Q: The target is a putative sensory transduction regulator from Actinomycetes.

Target sequence: MFREVLGFLAADGWPVAPDSFDGVPCIRTRFIGTDDAWDCRARPYDPFGQLAFESVLPLTVGPEQLDAVTQLAVRANWRLLTGAFQLDLDSGELVFRTMVFLSDGVELPEPLCRGLVYSNVLTVDRCLTEFKAAAAGDDPLQAYERLAL

Starting minibinder: NRRRNGYDMSEEAWREEAKEAIEVLLELDEVPDQTIRFFLESVEENVTEPDPVLAELVARLRARLQ

In silico complex, binder last:
Amino acid sequence: MFREVLGFLAADGWPVAPDSFDGVPCIRTRFIGTDDAWDCRARPYDPFGQLAFESVLPLTVGPEQLDAVTQLAVRANWRLLTGAFQLDLDSGELVFRTMVFLSDGVELPEPLCRGLVYSNVLTVDRCLTEFKAAAAGDDPLQAYERLAL
Amino acid sequence: NRRRNGYDMSEEAWREEAKEAIEVLLELDEVPDQTIRFFLESVEENVTEPDPVLAELVARLRARLQ
Repeated sequence: MFREVLGFLAADGWPVAPDSFDGVPCIRTRFIGTDDAWDCRARPYDPFGQLAFESVLPLTVGPEQLDAVTQLAVRANWRLLTGAFQLDLDSGELVFRTMVFLSDGVELPEPLCRGLVYSNVLTVDRCLTEFKAAAAGDDPLQAYERLAL
Repeated sequence: NRRRNGYDMSEEAWREEAKEAIEVLLELDEVPDQTIRFFLESVEENVTEPDPVLAELVARLRARLQ
């Protein structure tokens, strides 16, 4: 899966570089959205036939807004068909993760890789303004009502 | 940063992953110049002591640029 994802990102004009997460090799990349840009990573997990794509949202949630951002994330996740917002309550880092599973020996089809990547970054692009608002102290219910999911 | 909690890739490991990545890029018919330039800049940022194999792969990738 590493080769197929790297090939997809490179052919589609994404910046790519080696990186690691939790001691496992991954691909670092970056998306330029409507109003901001953010780092992403593609993480293959060969033993389990898993591939995750993760957007690291360009914000850090302070202690006073953890509850508000948690509320927004939980409500947004309920409406999503795929992927989930994940908040690290210790660091305030907010990530959006999409994932696919493939059977042994199955190559990652290009349309599936495209869906993994673009469903991720386009969802983040639609939601980022409201997650920034909640992280800045706005009412999470009002932020949720404004979400364009 | 959470990914800095003892999970950083050594320069040696980074070089080995870079070699594999370049081999994939070289197998592709077309890779946009900006993708190649970004990758090469990342090599310069992460590698202080290139080995001969990486140096050759870098040269082949750079030759793809217009």

A: All structures and binding outcomes here are computed rather than measured.

Q: Is replacing the binder's Thr35 with Val something I'd regret ordering, binding-wise?

A: No, predicted binding improves, and this becomes the baseline. Thr35, in the second helix, touches the target's Ala10 and hydrogen-bonds to its backbone at Gly13 and Trp14. Valine gives up those bonds and rests against Ala10 and Gly13, suggesting that a small nonpolar group suits this patch.

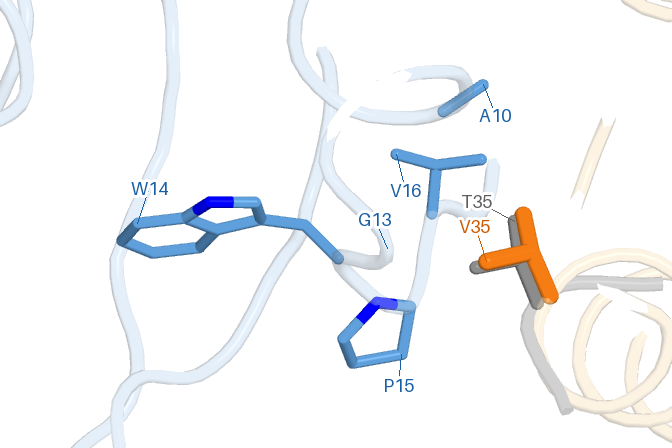
Thr35 to Val beside target Ala10, Gly13 and Trp14, with the old side chain gray, the new one orange and target residues blue. Here and below, any dashes link polar atoms that lie close in one sampled model; only those that persist from model to model count as bonds in the text.

Q: True or false: Glu17 to Leu with Val31 to Thr strengthens binding.

A: False; predicted binding is essentially unchanged, so the baseline stays. In the first helix, Leu17 keeps glutamate's contacts with the target's Pro18 and Pro25 and adds Phe2. Thr31, in a loop, loses valine's contact with target Ala10. A gain and a loss may cancel.

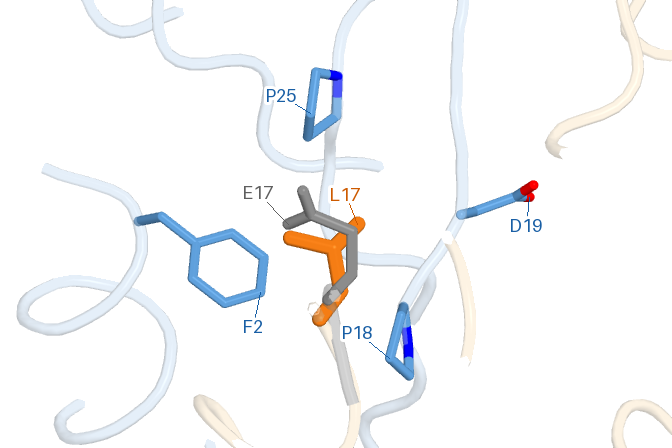
Glu17 to Leu near target Phe2, Pro18 and Pro25.

Q: Is complex formation favoured or disfavoured by Arg2 to Ile, Ala18 to Lys and Pro32 to Val?

A: Strongly disfavoured in the prediction, with no reliable placement of the binder. In the baseline, Arg2 lies against the target's like-charged Arg28, Ala18 grazes its Pro18, and the loop residue Pro32 brushes its Ala10, Ala11 and Gly13. These modest contacts don't explain the drop.

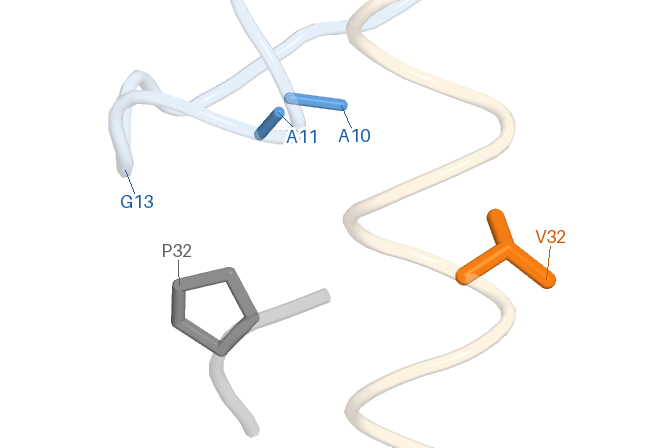
Pro32 to Val, overlaid on the earlier design's pose, near target Ala10, Ala11 and Gly13.

Q: What's the verdict on Asn1 to Trp, Glu17 to Tyr and Phe38 to Leu?

A: Unfavourable, with much weaker predicted binding. Trp1 finds no lasting contact. Tyr17 adds the target's Phe2 and a hydrogen bond to its Cys26 backbone. Position 38, in the second helix, keeps target Pro15 but loses Val16, and the binder's Trp14 loses its hydrogen bond to the target's Pro18 backbone. No single replacement can be blamed.

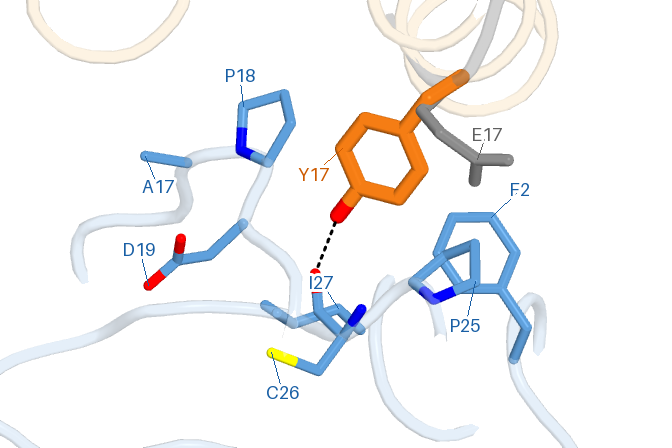
Glu17 to Tyr near target Phe2, Pro18, Pro25 and Cys26.

Q: What verdict would you give Ser42 to Asp?

A: Unfavourable; predicted binding goes down. Ser42, in the second helix, only grazes the target's Ala17 and Arg28. Aspartate contacts Ala17 and forms a salt bridge with Arg28, while the binder's Met9 loses target Asp19. The bridge may not repay the cost of stripping water from the charges.

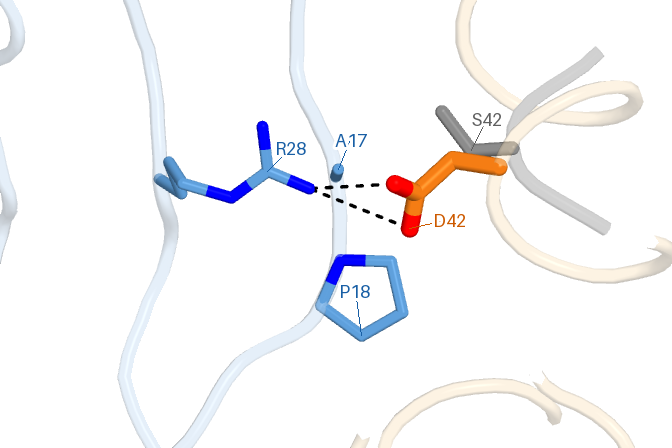
Ser42 to Asp near target Ala17 and Arg28.

Q: Predict the consequence of Glu17 to Ser for target engagement.

A: Probably much weaker engagement. Serine hydrogen-bonds to the target's Asp19 backbone and keeps Pro25, but loses Pro18. The binder shifts, with its Met9 leaving target Asp19 and Ser20. Position 17 seems to need a longer side chain to cover the prolines.

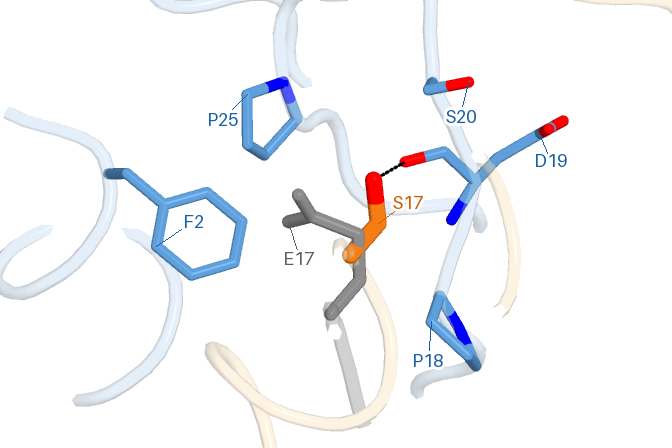
Glu17 to Ser near target Pro18, Asp19 and Pro25.

Q: Would I regret ordering Glu30 to Trp with Phe38 to Val?

A: Probably; predicted binding gets far worse, with no dependable pose. In the baseline, the loop residue Glu30 hardly reaches the target's Ala11, whereas Phe38 covers its Pro15 and Val16. Both variants that shrink Phe38 fare badly, hinting that the ring matters, though neither isolates it.

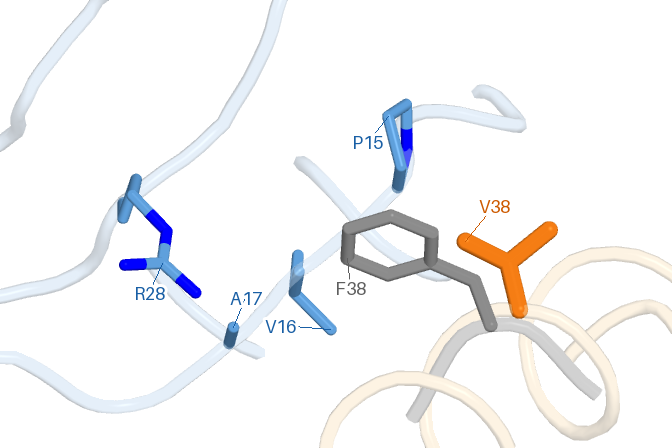
Phe38 to Val near target Pro15 and Val16.

Q: True or false: Phe39 to Leu strengthens binding.

A: False; predicted binding is about the same, and the baseline stands. Phe39, in the second helix, spans the target's Val16, Ala17 and Pro18; leucine keeps only Ala17. New contacts elsewhere may compensate, including the binder's Leu25 against target Ala10.

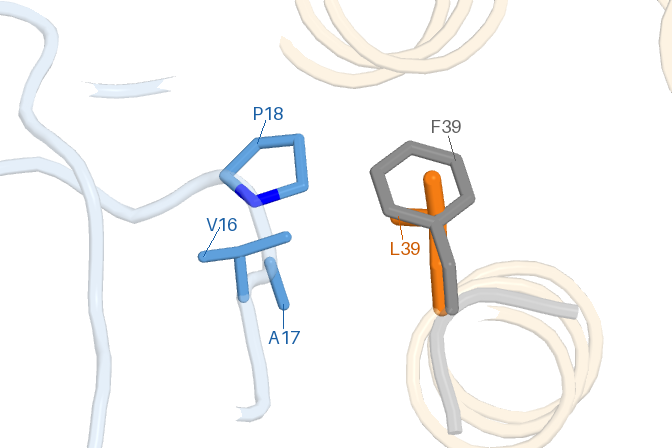
Phe39 to Leu near target Val16, Ala17 and Pro18.

Q: Is complex formation favoured or disfavoured by Asp8 to Gly, Glu30 to Arg and Ser42 to Asp?

A: Disfavoured, by prediction. Loop positions 8 and 30 only skim the target, before and after. Asp42 again pairs with the target's Arg28, and the binder's Met9 again loses target Asp19, much as with Asp42 alone.

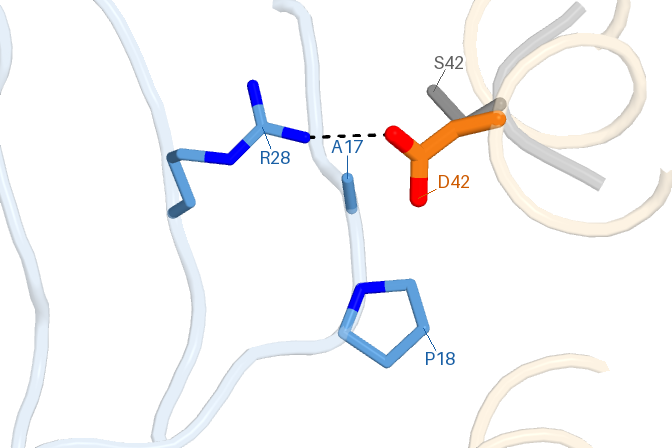
Ser42 to Asp beside target Ala17, Pro18 and Arg28.

Q: What's the verdict on Glu17 to Leu with Phe39 to Leu?

A: Favourable: predicted binding improves, and both replacements enter the baseline. Leu17 adds the target's Phe2 to Pro18 and Pro25, a plausible nonpolar match, while Leu39 keeps just Ala17. The binder's Ala21 and Leu25 now meet target Leu6 and Ala10, and its Glu23 pairs with target Arg3. Neither replacement helped in its earlier variant, so the gain may need both.

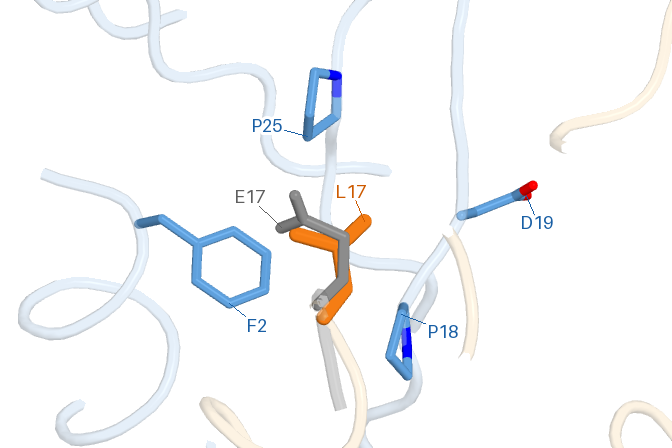
Glu17 to Leu beside target Phe2, Pro18 and Pro25.

Q: What verdict would you give Gln66 to Asn?

A: Neutral; predicted binding is flat, and Gln66 stays. Neither side chain at the binder's C-terminus makes lasting contact with the target.

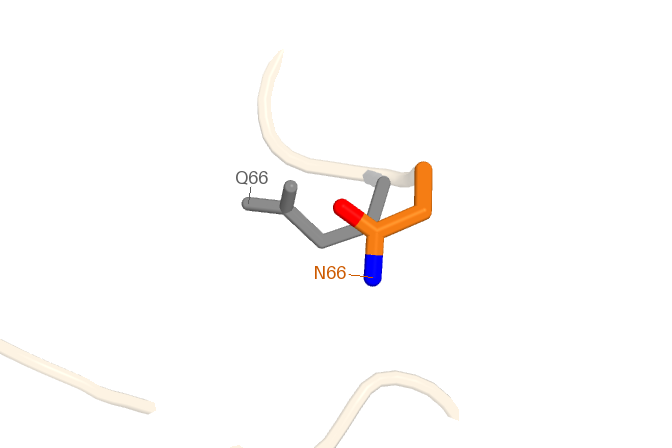
Gln66 to Asn, with no target residue close enough to draw.

Q: Predict the consequence of Trp14 to Tyr, Ser42 to Asp and Ala55 to Arg.

A: Probably stronger engagement, and all three join the baseline. Tyr14, in the first helix, stays against the target's Pro18 without tryptophan's hydrogen bond. Asp42 turns serine's hydrogen bond with target Arg28 into a salt bridge, and the binder's Tyr7 backbone bonds to target Ser20. Position 55, in the third helix, remains out of contact. Asp42 hurt on its own earlier, so either its setting matters or its companions supply the gain.

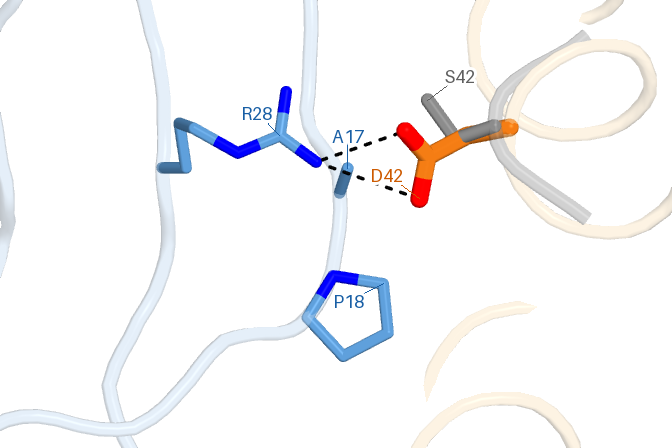
Ser42 to Asp with target Ala17, Pro18 and Arg28.

Q: Is Val35 to Tyr something I'd regret ordering?

A: Probably; predicted binding gets worse. Tyrosine hydrogen-bonds to the target's Gly13 backbone and reaches Pro15, but gives up valine's contact with Ala10, which the binder's Leu25 also loses. As with threonine, a backbone hydrogen bond seems less useful here than a compact nonpolar fit.

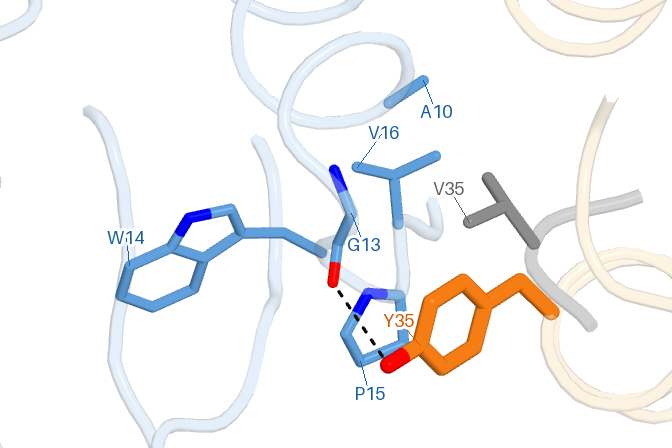
Val35 to Tyr near target Ala10, Gly13, Trp14 and Pro15.

Q: True or false: Val24 to Tyr with Leu39 to Phe strengthens binding.

A: False; predicted binding gets weaker. Tyr24, in the first helix, adds the target's Phe2 to Arg3 and Leu6, and Phe39 regains Val16, Ala17 and Pro18. However, the binder's Ala21, Glu23 and Leu25 lose target Leu6, Arg3 and Ala10, respectively. The added bulk may unseat that helix.

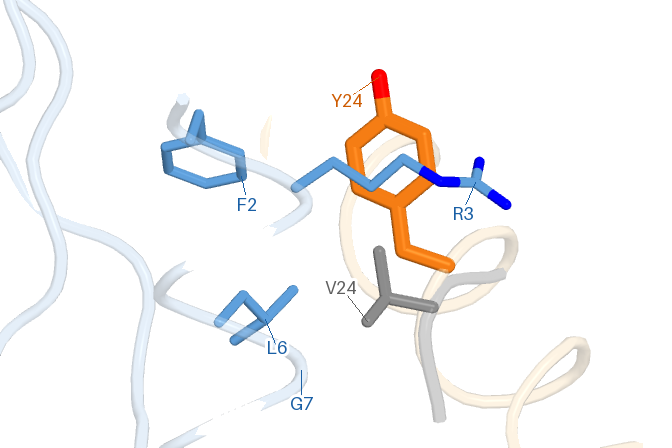
Val24 to Tyr near target Phe2, Arg3 and Leu6.

Q: Is complex formation favoured or disfavoured by Ala21 to Arg?

A: Heavily disfavoured in the prediction. Ala21, in the first helix, touches the target's Leu6. Arginine also reaches Phe2, Pro18 and the Cys26 backbone, but the binder's Leu17 loses Phe2 and its Glu23 loses target Arg3. A long, charged side chain probably crowds this nonpolar spot.

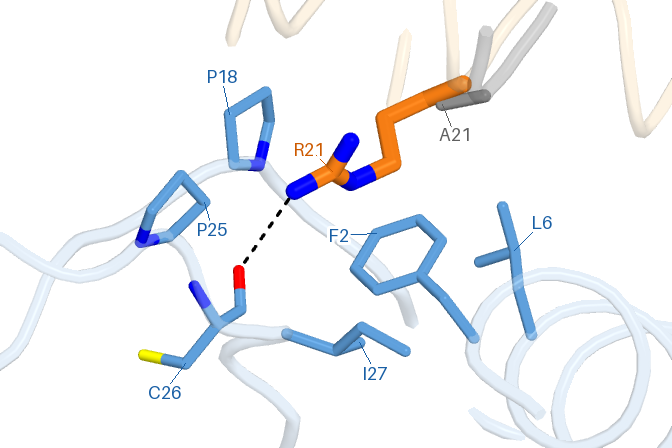
Ala21 to Arg near target Phe2, Leu6, Pro18 and Cys26.

Q: What's the verdict on Leu17 to Tyr, Glu23 to Pro and Glu27 to Gln?

A: Unfavourable, with weaker predicted binding. Tyr17 keeps the target's Pro18 and Pro25 but loses Phe2. Replacing the glutamates removes their salt bridges to target Arg3, and proline may distort the first helix. These effects can't be separated.

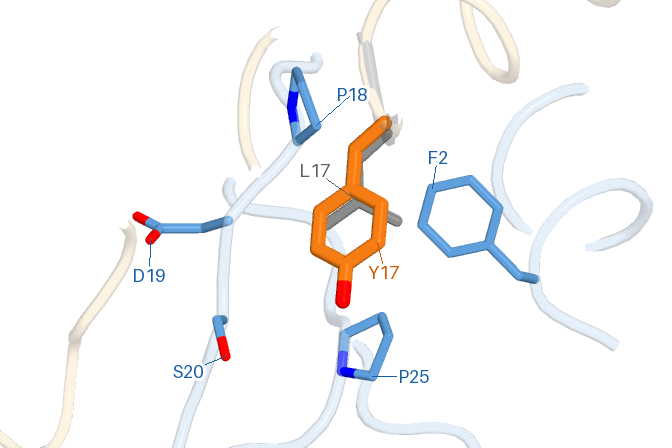
Leu17 to Tyr near target Phe2, Pro18 and Pro25.

Q: What verdict would you give Glu27 to Leu?

A: Neutral; predicted binding holds level, and Glu27 stays. Leucine gives up the salt bridge and merely brushes the target's Arg3. That bridge looks dispensable, perhaps because the binder's Glu23 still supplies one.

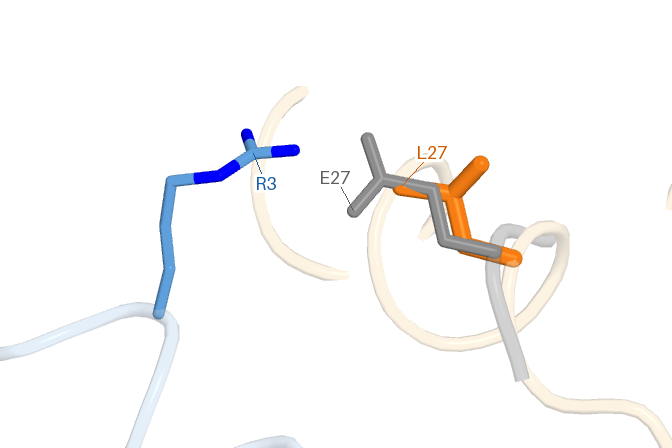
Glu27 to Leu near target Arg3.

Q: Predict the consequence of Leu17 to Lys.

A: Probably no change in engagement, so Leu17 stays. Lysine touches the same target residues, Phe2, Pro18 and Pro25, presumably using its hydrocarbon stem in place of leucine.

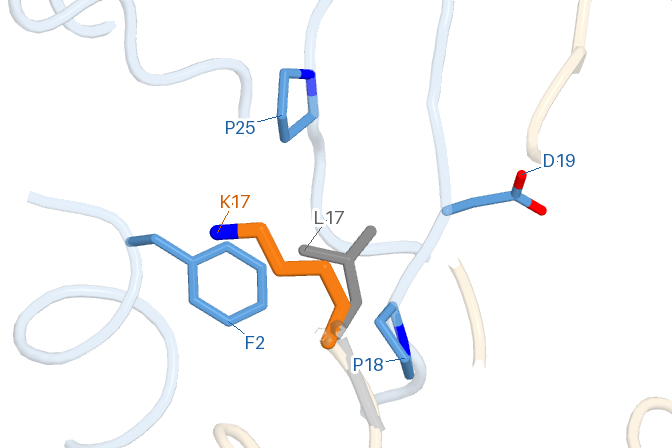
Leu17 to Lys near target Phe2, Pro18 and Pro25.

Q: Which design comes out best?

A: The one carrying Tyr14, Leu17, Val35, Leu39, Asp42 and Arg55. Its predicted binding is far better than the start's, with a confidently modelled interface.

Final sequence: NRRRNGYDMSEEAYRELAKEAIEVLLELDEVPDQVIRFLLEDVEENVTEPDPVLRELVARLRARLQ

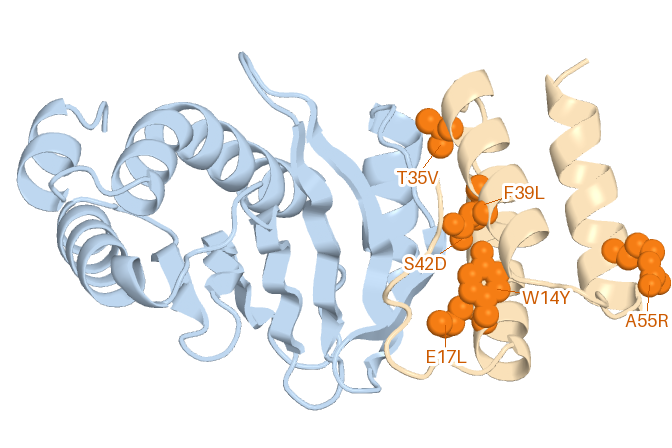
The final complex, with the target pale blue, the binder pale orange and side chains that differ from the start as orange spheres.

Q: What does this target want from a binder?

A: The predictions favour closely fitted nonpolar contacts. Binder position 17 needs reach across the target's Phe2, Pro18 and Pro25, which leucine or lysine provides. Small residues suit 21 and 24, against target Leu6, and valine suits 35, against target Ala10 and Gly13. Phe38 looks worth keeping over target Pro15 and Val16, while Leu39 helps only in combination.

Tyr14 against target Pro18 and Asp42 opposite target Arg28 are also supported only as part of a group. An acidic partner for target Arg3 may help, although Glu27 is expendable with Glu23 present.

The predictions argue against serine at 17, arginine at 21 and tyrosine at 35, and less certainly against tyrosine at 17 or 24 and shrinking Phe38. A new hydrogen bond or salt bridge often fails to help when neighbouring contacts are lost.